Reading a minibinder interface on an acetyltransferase

The binder covers a mixed surface of a ribosomal-protein-alanine N-acetyltransferase from Candidatus Glassbacteria: a stretch of helix, several strands and neighbouring loops, bearing aromatic, aliphatic and charged side chains.

Target sequence: MPPKESRQRRKLKVKVVPLAMEHLDAVMEIEQEAFTTPWLRDSFVKLLENPATINFVALNAGRVVGYSCTWFVIDSAELGNIAVSSACQGQGVGRCLMDITMRACRRQNVESLFLEVRSSNSRAVELYEHYGFSSIGLRPGYYSDPREDALIMKLKL

Starting binder, a 66-residue minibinder: DEEEYRRRRREYEEERLRFRFFFRRLMRAAMTNPDATSEDFRRLFALRRRGMRFFRELKKELFENQ

Predicted starting complex, target first:
């Protein structure tokens, strides 16, 4: 809600910490709400076990309100997942997750951060463009339920 | 000669991008597959790392040559 933030929505106060096992029930609630083809709970466990991943949750007053999962490969990183609870959207949570993700990428000395997003997800695309991502490709029919193209975006760091 | 360099550079980047996209599809499939194991995840990350390292070394040989 970039334009809607001027409508009386304040920036939510959040603390961003490493995603841990204790957060997974809340993460799964958000995941199932946000995506028609959600990741499995066990898939999050497998990411937490992998040292090539860096994963965060955003907490508001101790409640998980968003999360991100990023993995690193040589000189690049991929934002594999990012989501914000629908009740907390438009209050800066996604930006907080992006900010800490980008700090992690710089700490890892990566040259580029990649992501994919449903081509229809204008809010997410606007957020990514705000951070300097640009479209580098389109992959027809990449997503399901519904079937939809993926926009592939890249940020040069 | 400069144009040929730029053409080769674009081709390299396109192939590197196709490789990345292939592994994105594999990762996406693994994240929603109840039969995927921790070893499968480790293999995917390792294969991707190996491939990206290959592209980095290829770039040095083709464009940075020493």

The binder meets this surface with two helices joined by a loop. All structures and binding changes here are computed predictions, not experimental observations. Each variant is made from the best design so far, the incumbent, and compared with it. Changed residues always belong to the binder, and the residues they touch to the target.

Problem. Loop residue Thr37 only grazes target Lys46. Would you expect p.Thr37Phe to destabilise the complex?

Solution. Yes, the complex is predicted to be less stable. Phe37 finds no steady partner, the binder shifts, and its loop loses a backbone hydrogen bond to target Lys46. The ring seems to disturb the fit while burying little.

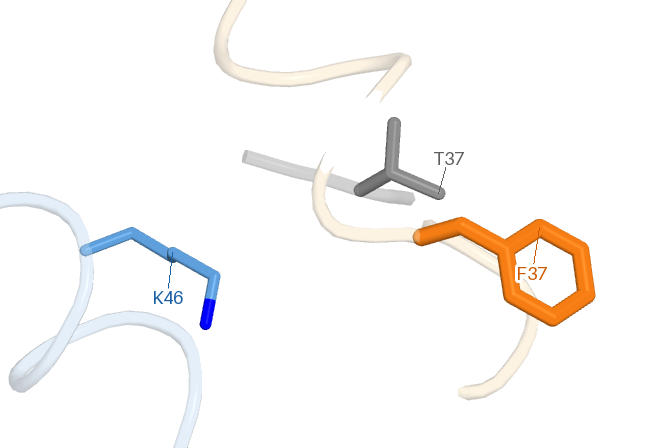
The p.Thr37Phe change beside target Lys46, with the old side chain gray, the new one orange and target residues blue. Only one of the repeated predictions is pictured each time, with dashes for its possible hydrogen bonds; a bond that most other predictions lack is treated as absent in the text.

Problem. Phe21, in the first helix, rests against target Arg139, Tyr142 and Ile152. Thr37 skims Lys46, and Arg48, in the second helix, touches Val73 and pairs with Glu78. Is p.Phe21Thr/p.Thr37Tyr/p.Arg48Leu worse at binding than the incumbent?

Solution. Yes, it is predicted to be far worse. No reliable placement emerges, so there are no new contacts to read. Another ring at 37 is a suspect, but cannot be separated from the other changes.

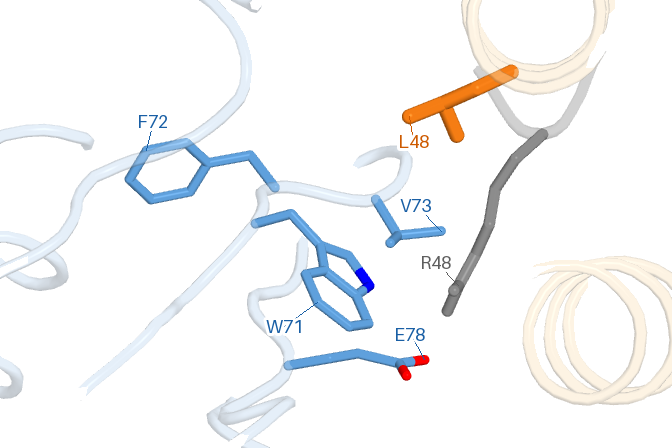
The p.Arg48Leu change with target Trp71, Phe72, Val73 and Glu78.

Problem. Met27, in the first helix, lies against target Trp71. State how p.Met27Ala alters the interaction.

Solution. The predicted interaction is diminished. Ala27 makes no lasting contact. Methionine's flexible, sulfur-bearing chain suits an aromatic face, and a methyl group is probably too short to replace it.

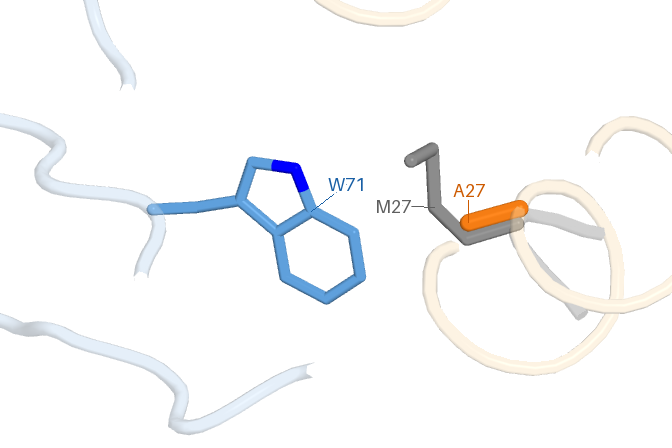
The p.Met27Ala change beside target Trp71.

Problem. Arg20, in the first helix, bonds to target Ser76 and Glu78 and touches Phe114. Arg28 meets Tyr142 and Tyr143, while Phe45, in the second helix, spans Leu47, Asn50, Ala52, Thr53 and Trp71. Should p.Arg20Tyr/p.Arg28Leu/p.Phe45Leu bind worse than the incumbent?

Solution. Yes, it is expected to bind worse. The binder shifts, and Tyr20 offers Glu78 a hydrogen bond instead of a salt bridge. Leu28 turns to Trp39 and Trp71, and Leu45 reaches only Asn50 and Pro51. Lost charge pairing and thinner packing may both contribute.

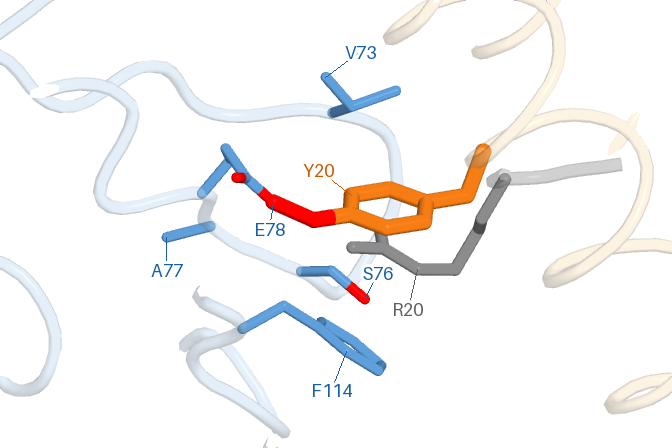
The p.Arg20Tyr change with target Val73, Ser76, Glu78 and Phe114.

Problem. In the first helix, Leu17 touches target Ile136 and Thr32 touches Trp39; in the second, Arg53 touches Ile74. Would you expect p.Leu17Trp/p.Thr32Ile/p.Arg53Met to destabilise the complex?

Solution. No, predicted stability stays about the same. Each newcomer keeps the old partner, while Trp17 adds target Phe114 and Lys154, and Ile32 adds target Thr37. More hydrophobic contact does not automatically help.

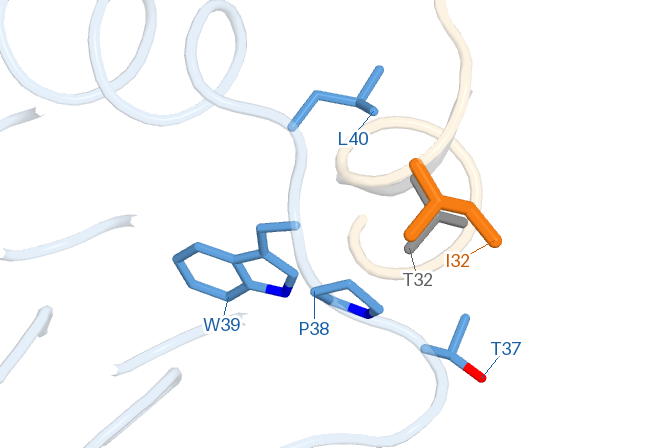
The p.Thr32Ile change with target Thr37, Pro38, Trp39 and Leu40.

Problem. Arg25, in the first helix, leans on target Tyr142. Phe45 covers the patch around Leu47, and Arg48 pairs with Glu78. Is p.Arg25Lys/p.Phe45Ile/p.Arg48Pro worse at binding than the incumbent?

Solution. Yes, far worse in the prediction. Lys25 only brushes Tyr142, Ile45 retains just Asn50, and Pro48 loses the salt bridge. Proline lacks a backbone amide hydrogen and may distort the second helix, compounding the lost ring at 45.

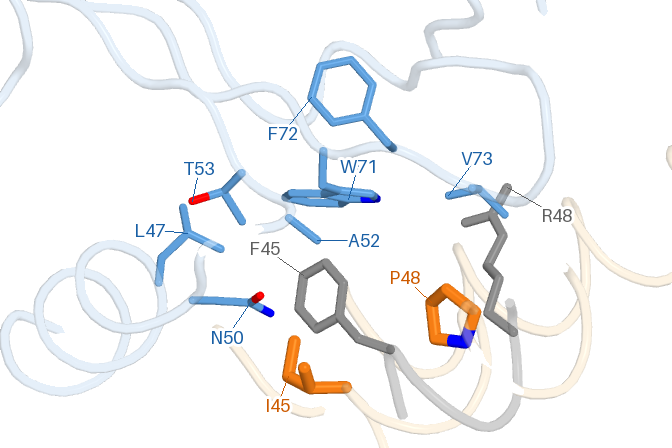
The p.Phe45Ile/p.Arg48Pro changes with target Leu47, Asn50, Trp71 and Val73.

Problem. Met31, near the end of the first helix, nestles among target Trp39, Ser43, Leu47 and Trp71, its backbone bonding to Leu40 and Ser43. Arg25 touches Tyr142, and Phe41, in the second helix, touches Ser43, Lys46 and Leu47. State how p.Arg25Phe/p.Met31His/p.Phe41Tyr alters the interaction.

Solution. The predicted interaction is greatly diminished, and the binder's position becomes uncertain. A rigid, polar histidine may fit poorly in methionine's largely hydrophobic niche, though this variant cannot establish that.

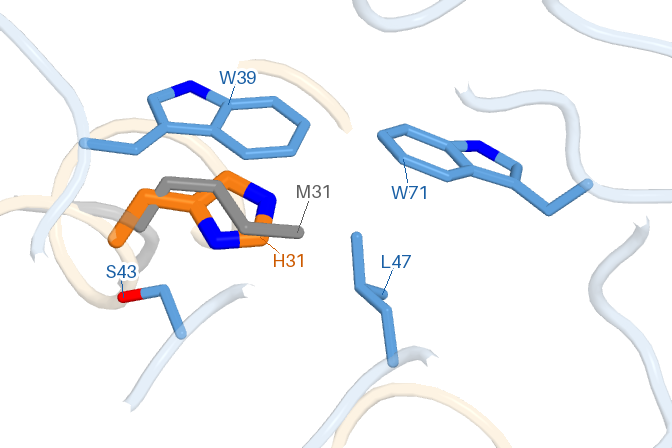
The p.Met31His change with target Trp39, Ser43, Leu47 and Trp71.

Problem. Arg25 contacts target Tyr142. In the second helix, Ser38 hydrogen-bonds to Glu49 and Arg49 touches Ile74. Should p.Arg25Lys/p.Ser38Phe/p.Arg49Ile bind worse than the incumbent?

Solution. No, it is expected to bind about the same. Lys25 sits near the like-charged Arg139, Phe38 lies against Lys46 and Glu49, and Ile49 has no steady partner. Gains and losses may cancel. Lysine at 25 is tolerated here, which points to the changes at 45 and 48 in its earlier variant.

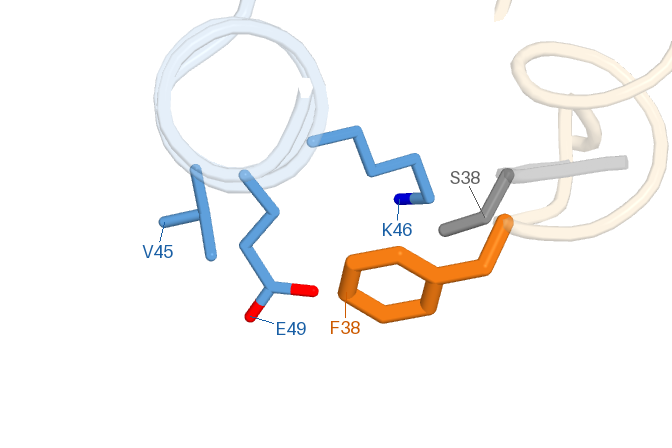
The p.Ser38Phe change with target Val45, Lys46 and Glu49.

Problem. Phe41 sits against target Ser43, Lys46 and Leu47. Would you expect p.Phe41Tyr alone to destabilise the complex?

Solution. No, computed stability is about unchanged. Tyr41 keeps Lys46 and hydrogen-bonds to Ser43, so either ring seems acceptable. Suspicion in the earlier triple change therefore moves to Phe25 and His31.

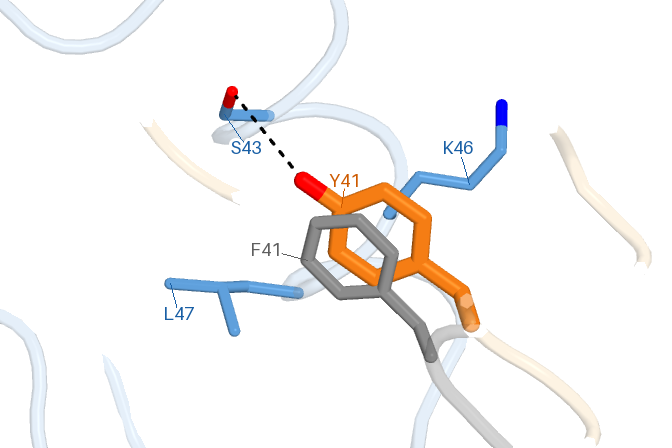
The p.Phe41Tyr change with target Ser43, Lys46 and Leu47.

Problem. Phe41 lies on the target helix, while Arg49 and Arg53 both touch target Ile74. Is p.Phe41Tyr/p.Arg49Lys/p.Arg53Glu worse at binding than the incumbent?

Solution. No, they are predicted to be comparable. Tyr41 stays on Lys46, and neither Lys49 nor Glu53 holds a contact. These arginines appear dispensable, even with one charge reversed.

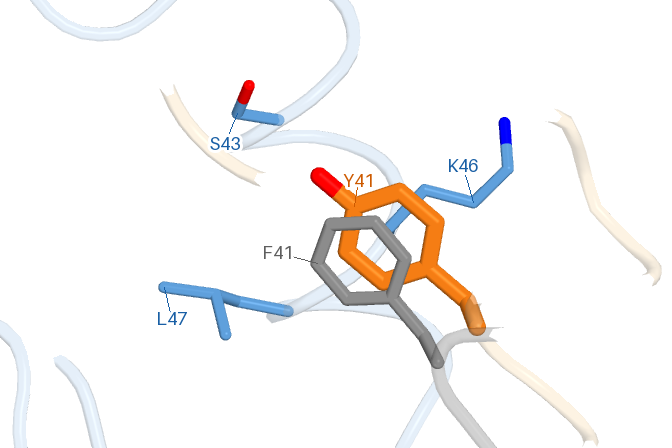
The p.Phe41Tyr change, from this combined variant, with target Ser43, Lys46 and Leu47.

Problem. The ring of Phe21 meets target Arg139, Tyr142 and Ile152. State how p.Phe21Arg alters the interaction.

Solution. The predicted interaction is enhanced, and this variant becomes the incumbent. Arg21 makes a backbone hydrogen bond with Arg139, and contacts rearrange along the first helix, where binder Tyr12 now bonds to target Asp75. The contacts do not clearly explain the gain, especially with two arginines brought together.

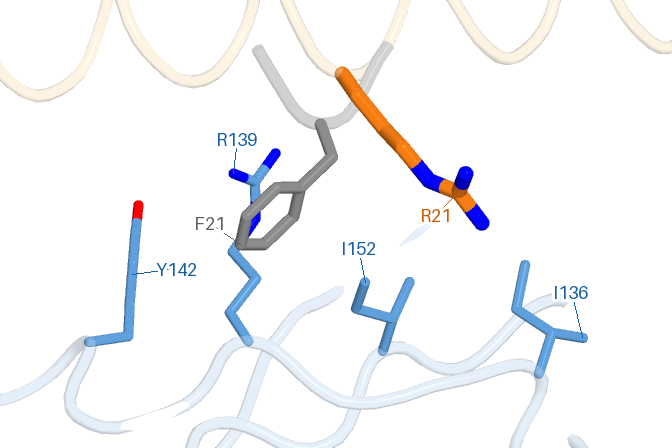
The p.Phe21Arg change with target Ile136, Arg139, Tyr142 and Ile152.

Problem. Arg20 now forms salt bridges with target Glu78 and Glu116, Arg25 grazes Arg139, and Phe41 touches Ser43 and Lys46. Should p.Arg20Met/p.Arg25Glu/p.Phe41Asp bind worse than the incumbent?

Solution. Yes, it is expected to bind far worse. Glu25 pairs with Arg139 and Asp41 with Lys46, while Met20 touches Val73, Ser76 and Phe114. The new salt bridges apparently cannot make up for losing the charge at 20, the ring at 41, or both.

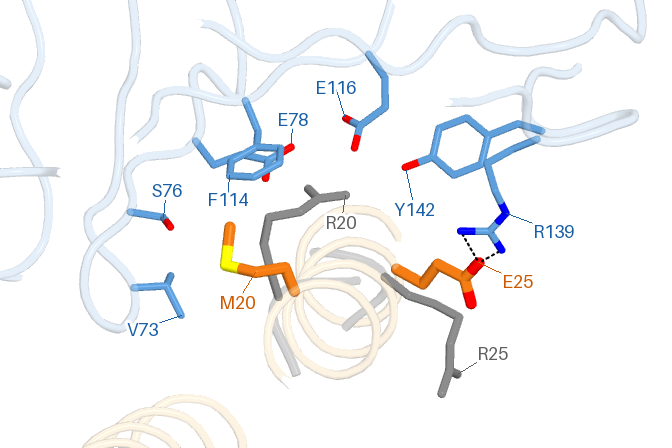
The p.Arg20Met/p.Arg25Glu changes with target Glu78, Phe114, Glu116 and Arg139.

Problem. Arg20 engages the same target glutamates, binder Thr37 skims Lys46, and Phe41 meets Ser43 and Lys46. Would you expect p.Arg20Asn/p.Thr37Trp/p.Phe41Glu to destabilise the complex?

Solution. Yes, severely, according to the prediction, which yields no trustworthy arrangement. Each change echoes an earlier setback: a neutral residue at 20, a ring at 37 and an acid at 41. Their separate costs are unknown.

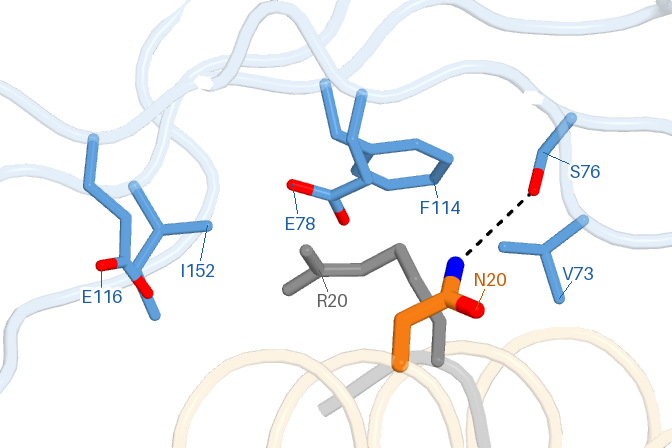
The p.Arg20Asn change with target Glu78, Phe114 and Glu116.

Problem. Arg16, in the first helix, touches target Ile74 and Asp75. Loop residue Asn33 brushes Leu40, and Phe45 now meets Asn50, Ala52 and Thr53. Is p.Arg16Lys/p.Asn33Ser/p.Phe45Trp worse at binding than the incumbent?

Solution. No, it is predicted to be better, and all three changes carry forward. Lys16 keeps its partners and forms a salt bridge with Asp75, Ser33 remains marginal, and Trp45 reaches Leu47 as well as Asn50 and Thr53. The charge pair and broader ring are plausible contributors, though neither is isolated.

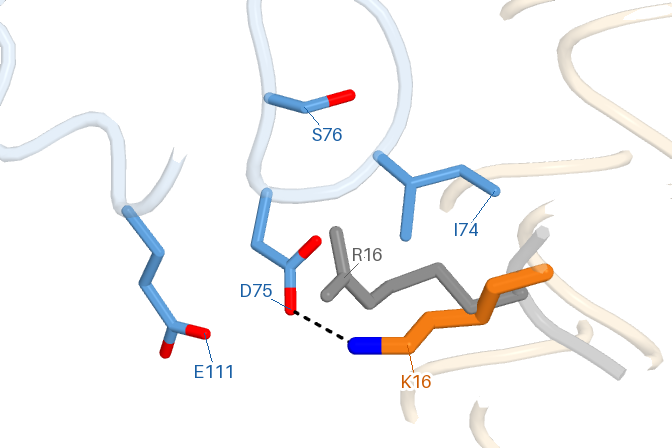
The p.Arg16Lys change with target Ile74, Asp75, Ser76 and Glu111.

Problem. Arg28 lies against target Tyr142 and Tyr143, and Thr32 against target Thr37 and Trp39. Arg48 now touches Ala52 and bonds to the backbone of Phe72. State how p.Arg28Met/p.Thr32Arg/p.Arg48Gln alters the interaction.

Solution. The predicted interaction is enhanced, and the new incumbent takes all three changes. Met28 settles against Trp39 and Gly80, and Arg32 bonds to the backbone of target Thr37. Gln48 hydrogen-bonds to Asn50 and the backbones of Ala52 and Phe72. An amide that both donates and accepts bonds may suit this spot, but the credit belongs to the set.

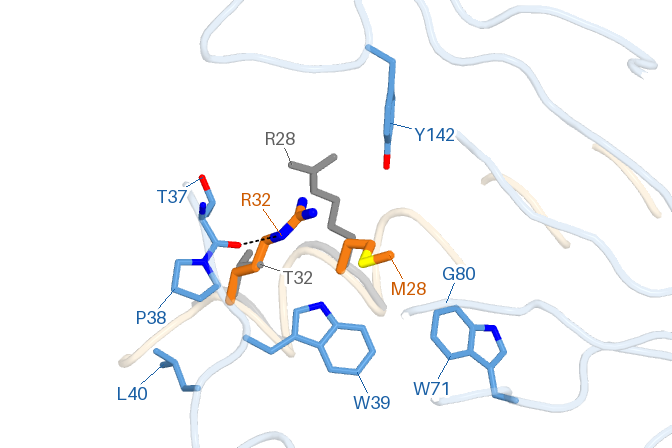
The p.Thr32Arg/p.Arg28Met changes with target Thr37, Trp39, Gly80 and Tyr142.

Problem. Met31 sits among target Trp39, Ser43 and Leu47, with backbone bonds to Leu40 and Ser43. Should p.Met31Tyr bind worse than the incumbent?

Solution. Yes, it is expected to bind worse. Tyr31 keeps those contacts and adds Trp71, yet binder Phe41 loses target Ser43 and binder Trp45 loses target Leu47. The stiff ring may push its neighbours away, consistent with the doubts about histidine here.

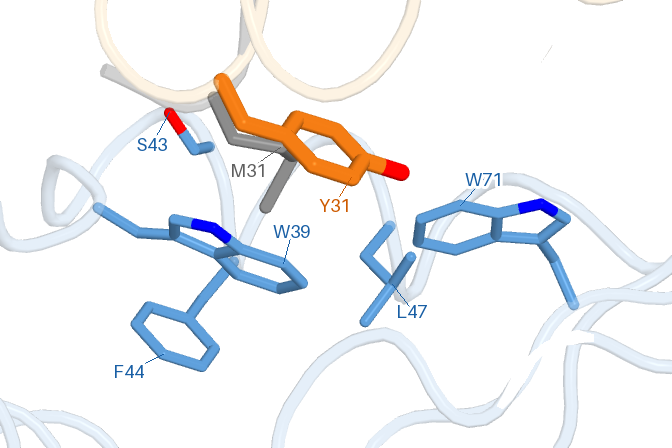
The p.Met31Tyr change with target Trp39, Ser43, Leu47 and Trp71.

Problem. In the first helix, Phe23 touches target Trp71, Met28 meets Trp39 and Gly80, and Ala30 grazes Ser43. Would you expect p.Phe23Arg/p.Met28Leu/p.Ala30Met to destabilise the complex?

Solution. Yes, a large destabilisation is predicted. Arg23 moves to Val73, Leu28 trades Gly80 for Trp71, and Met30 gains nothing. Binder Gln48 also loses its bonds to target Asn50 and Ala52. Disturbed packing around Trp71 is a possible cause.

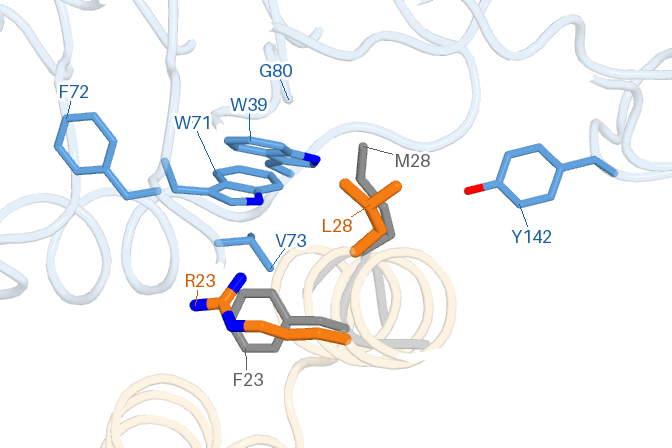
The p.Met28Leu/p.Phe23Arg changes with target Trp39, Trp71, Val73 and Gly80.

The best design overall carries p.Arg16Lys/p.Phe21Arg/p.Arg28Met/p.Thr32Arg/p.Asn33Ser/p.Phe45Trp/p.Arg48Gln. It is predicted to bind far better than the start, with a confidently modelled interface.

Final sequence: DEEEYRRRRREYEEEKLRFRRFFRRLMMAAMRSPDATSEDFRRLWALQRRGMRFFRELKKELFENQ

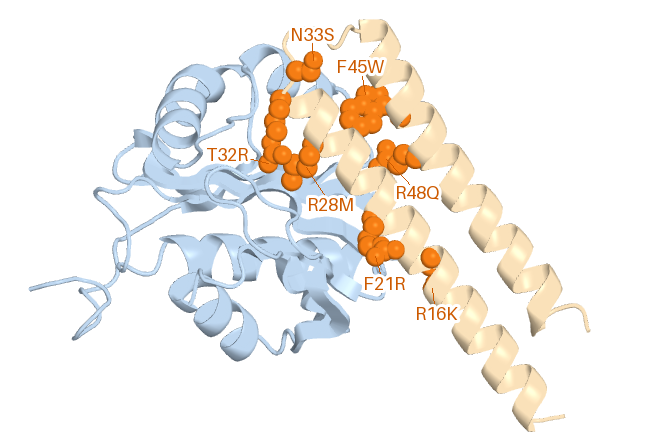
The whole final complex, target pale blue and binder pale orange, with side chains that differ from the start as orange spheres.

The predictions favor flexible hydrophobic side chains around target Trp39, Leu47 and Trp71. Single changes support methionine at binder positions 27 and 31, and combined changes support Met28 and Phe23. They also favor positive charge facing the target's acids: Lys16 at Asp75, and Arg20, alongside the untested Arg24, at Glu78 and Glu116. Arginine outperforms phenylalanine at 21, for unclear reasons.

Against the target helix and the loop after it, the predictions favor aromatic rings at binder positions 41 and 45. Gln48 and Arg32 supply hydrogen bonds to target backbone, while positions 49 and 53 appear permissive. They disfavor alanine at 27 and rings at 31 or 37. With less certainty, since these changes came in groups, they also argue against a neutral residue at 20, leucine at 28, acids at 41, smaller aliphatic residues at 45 and proline at 48.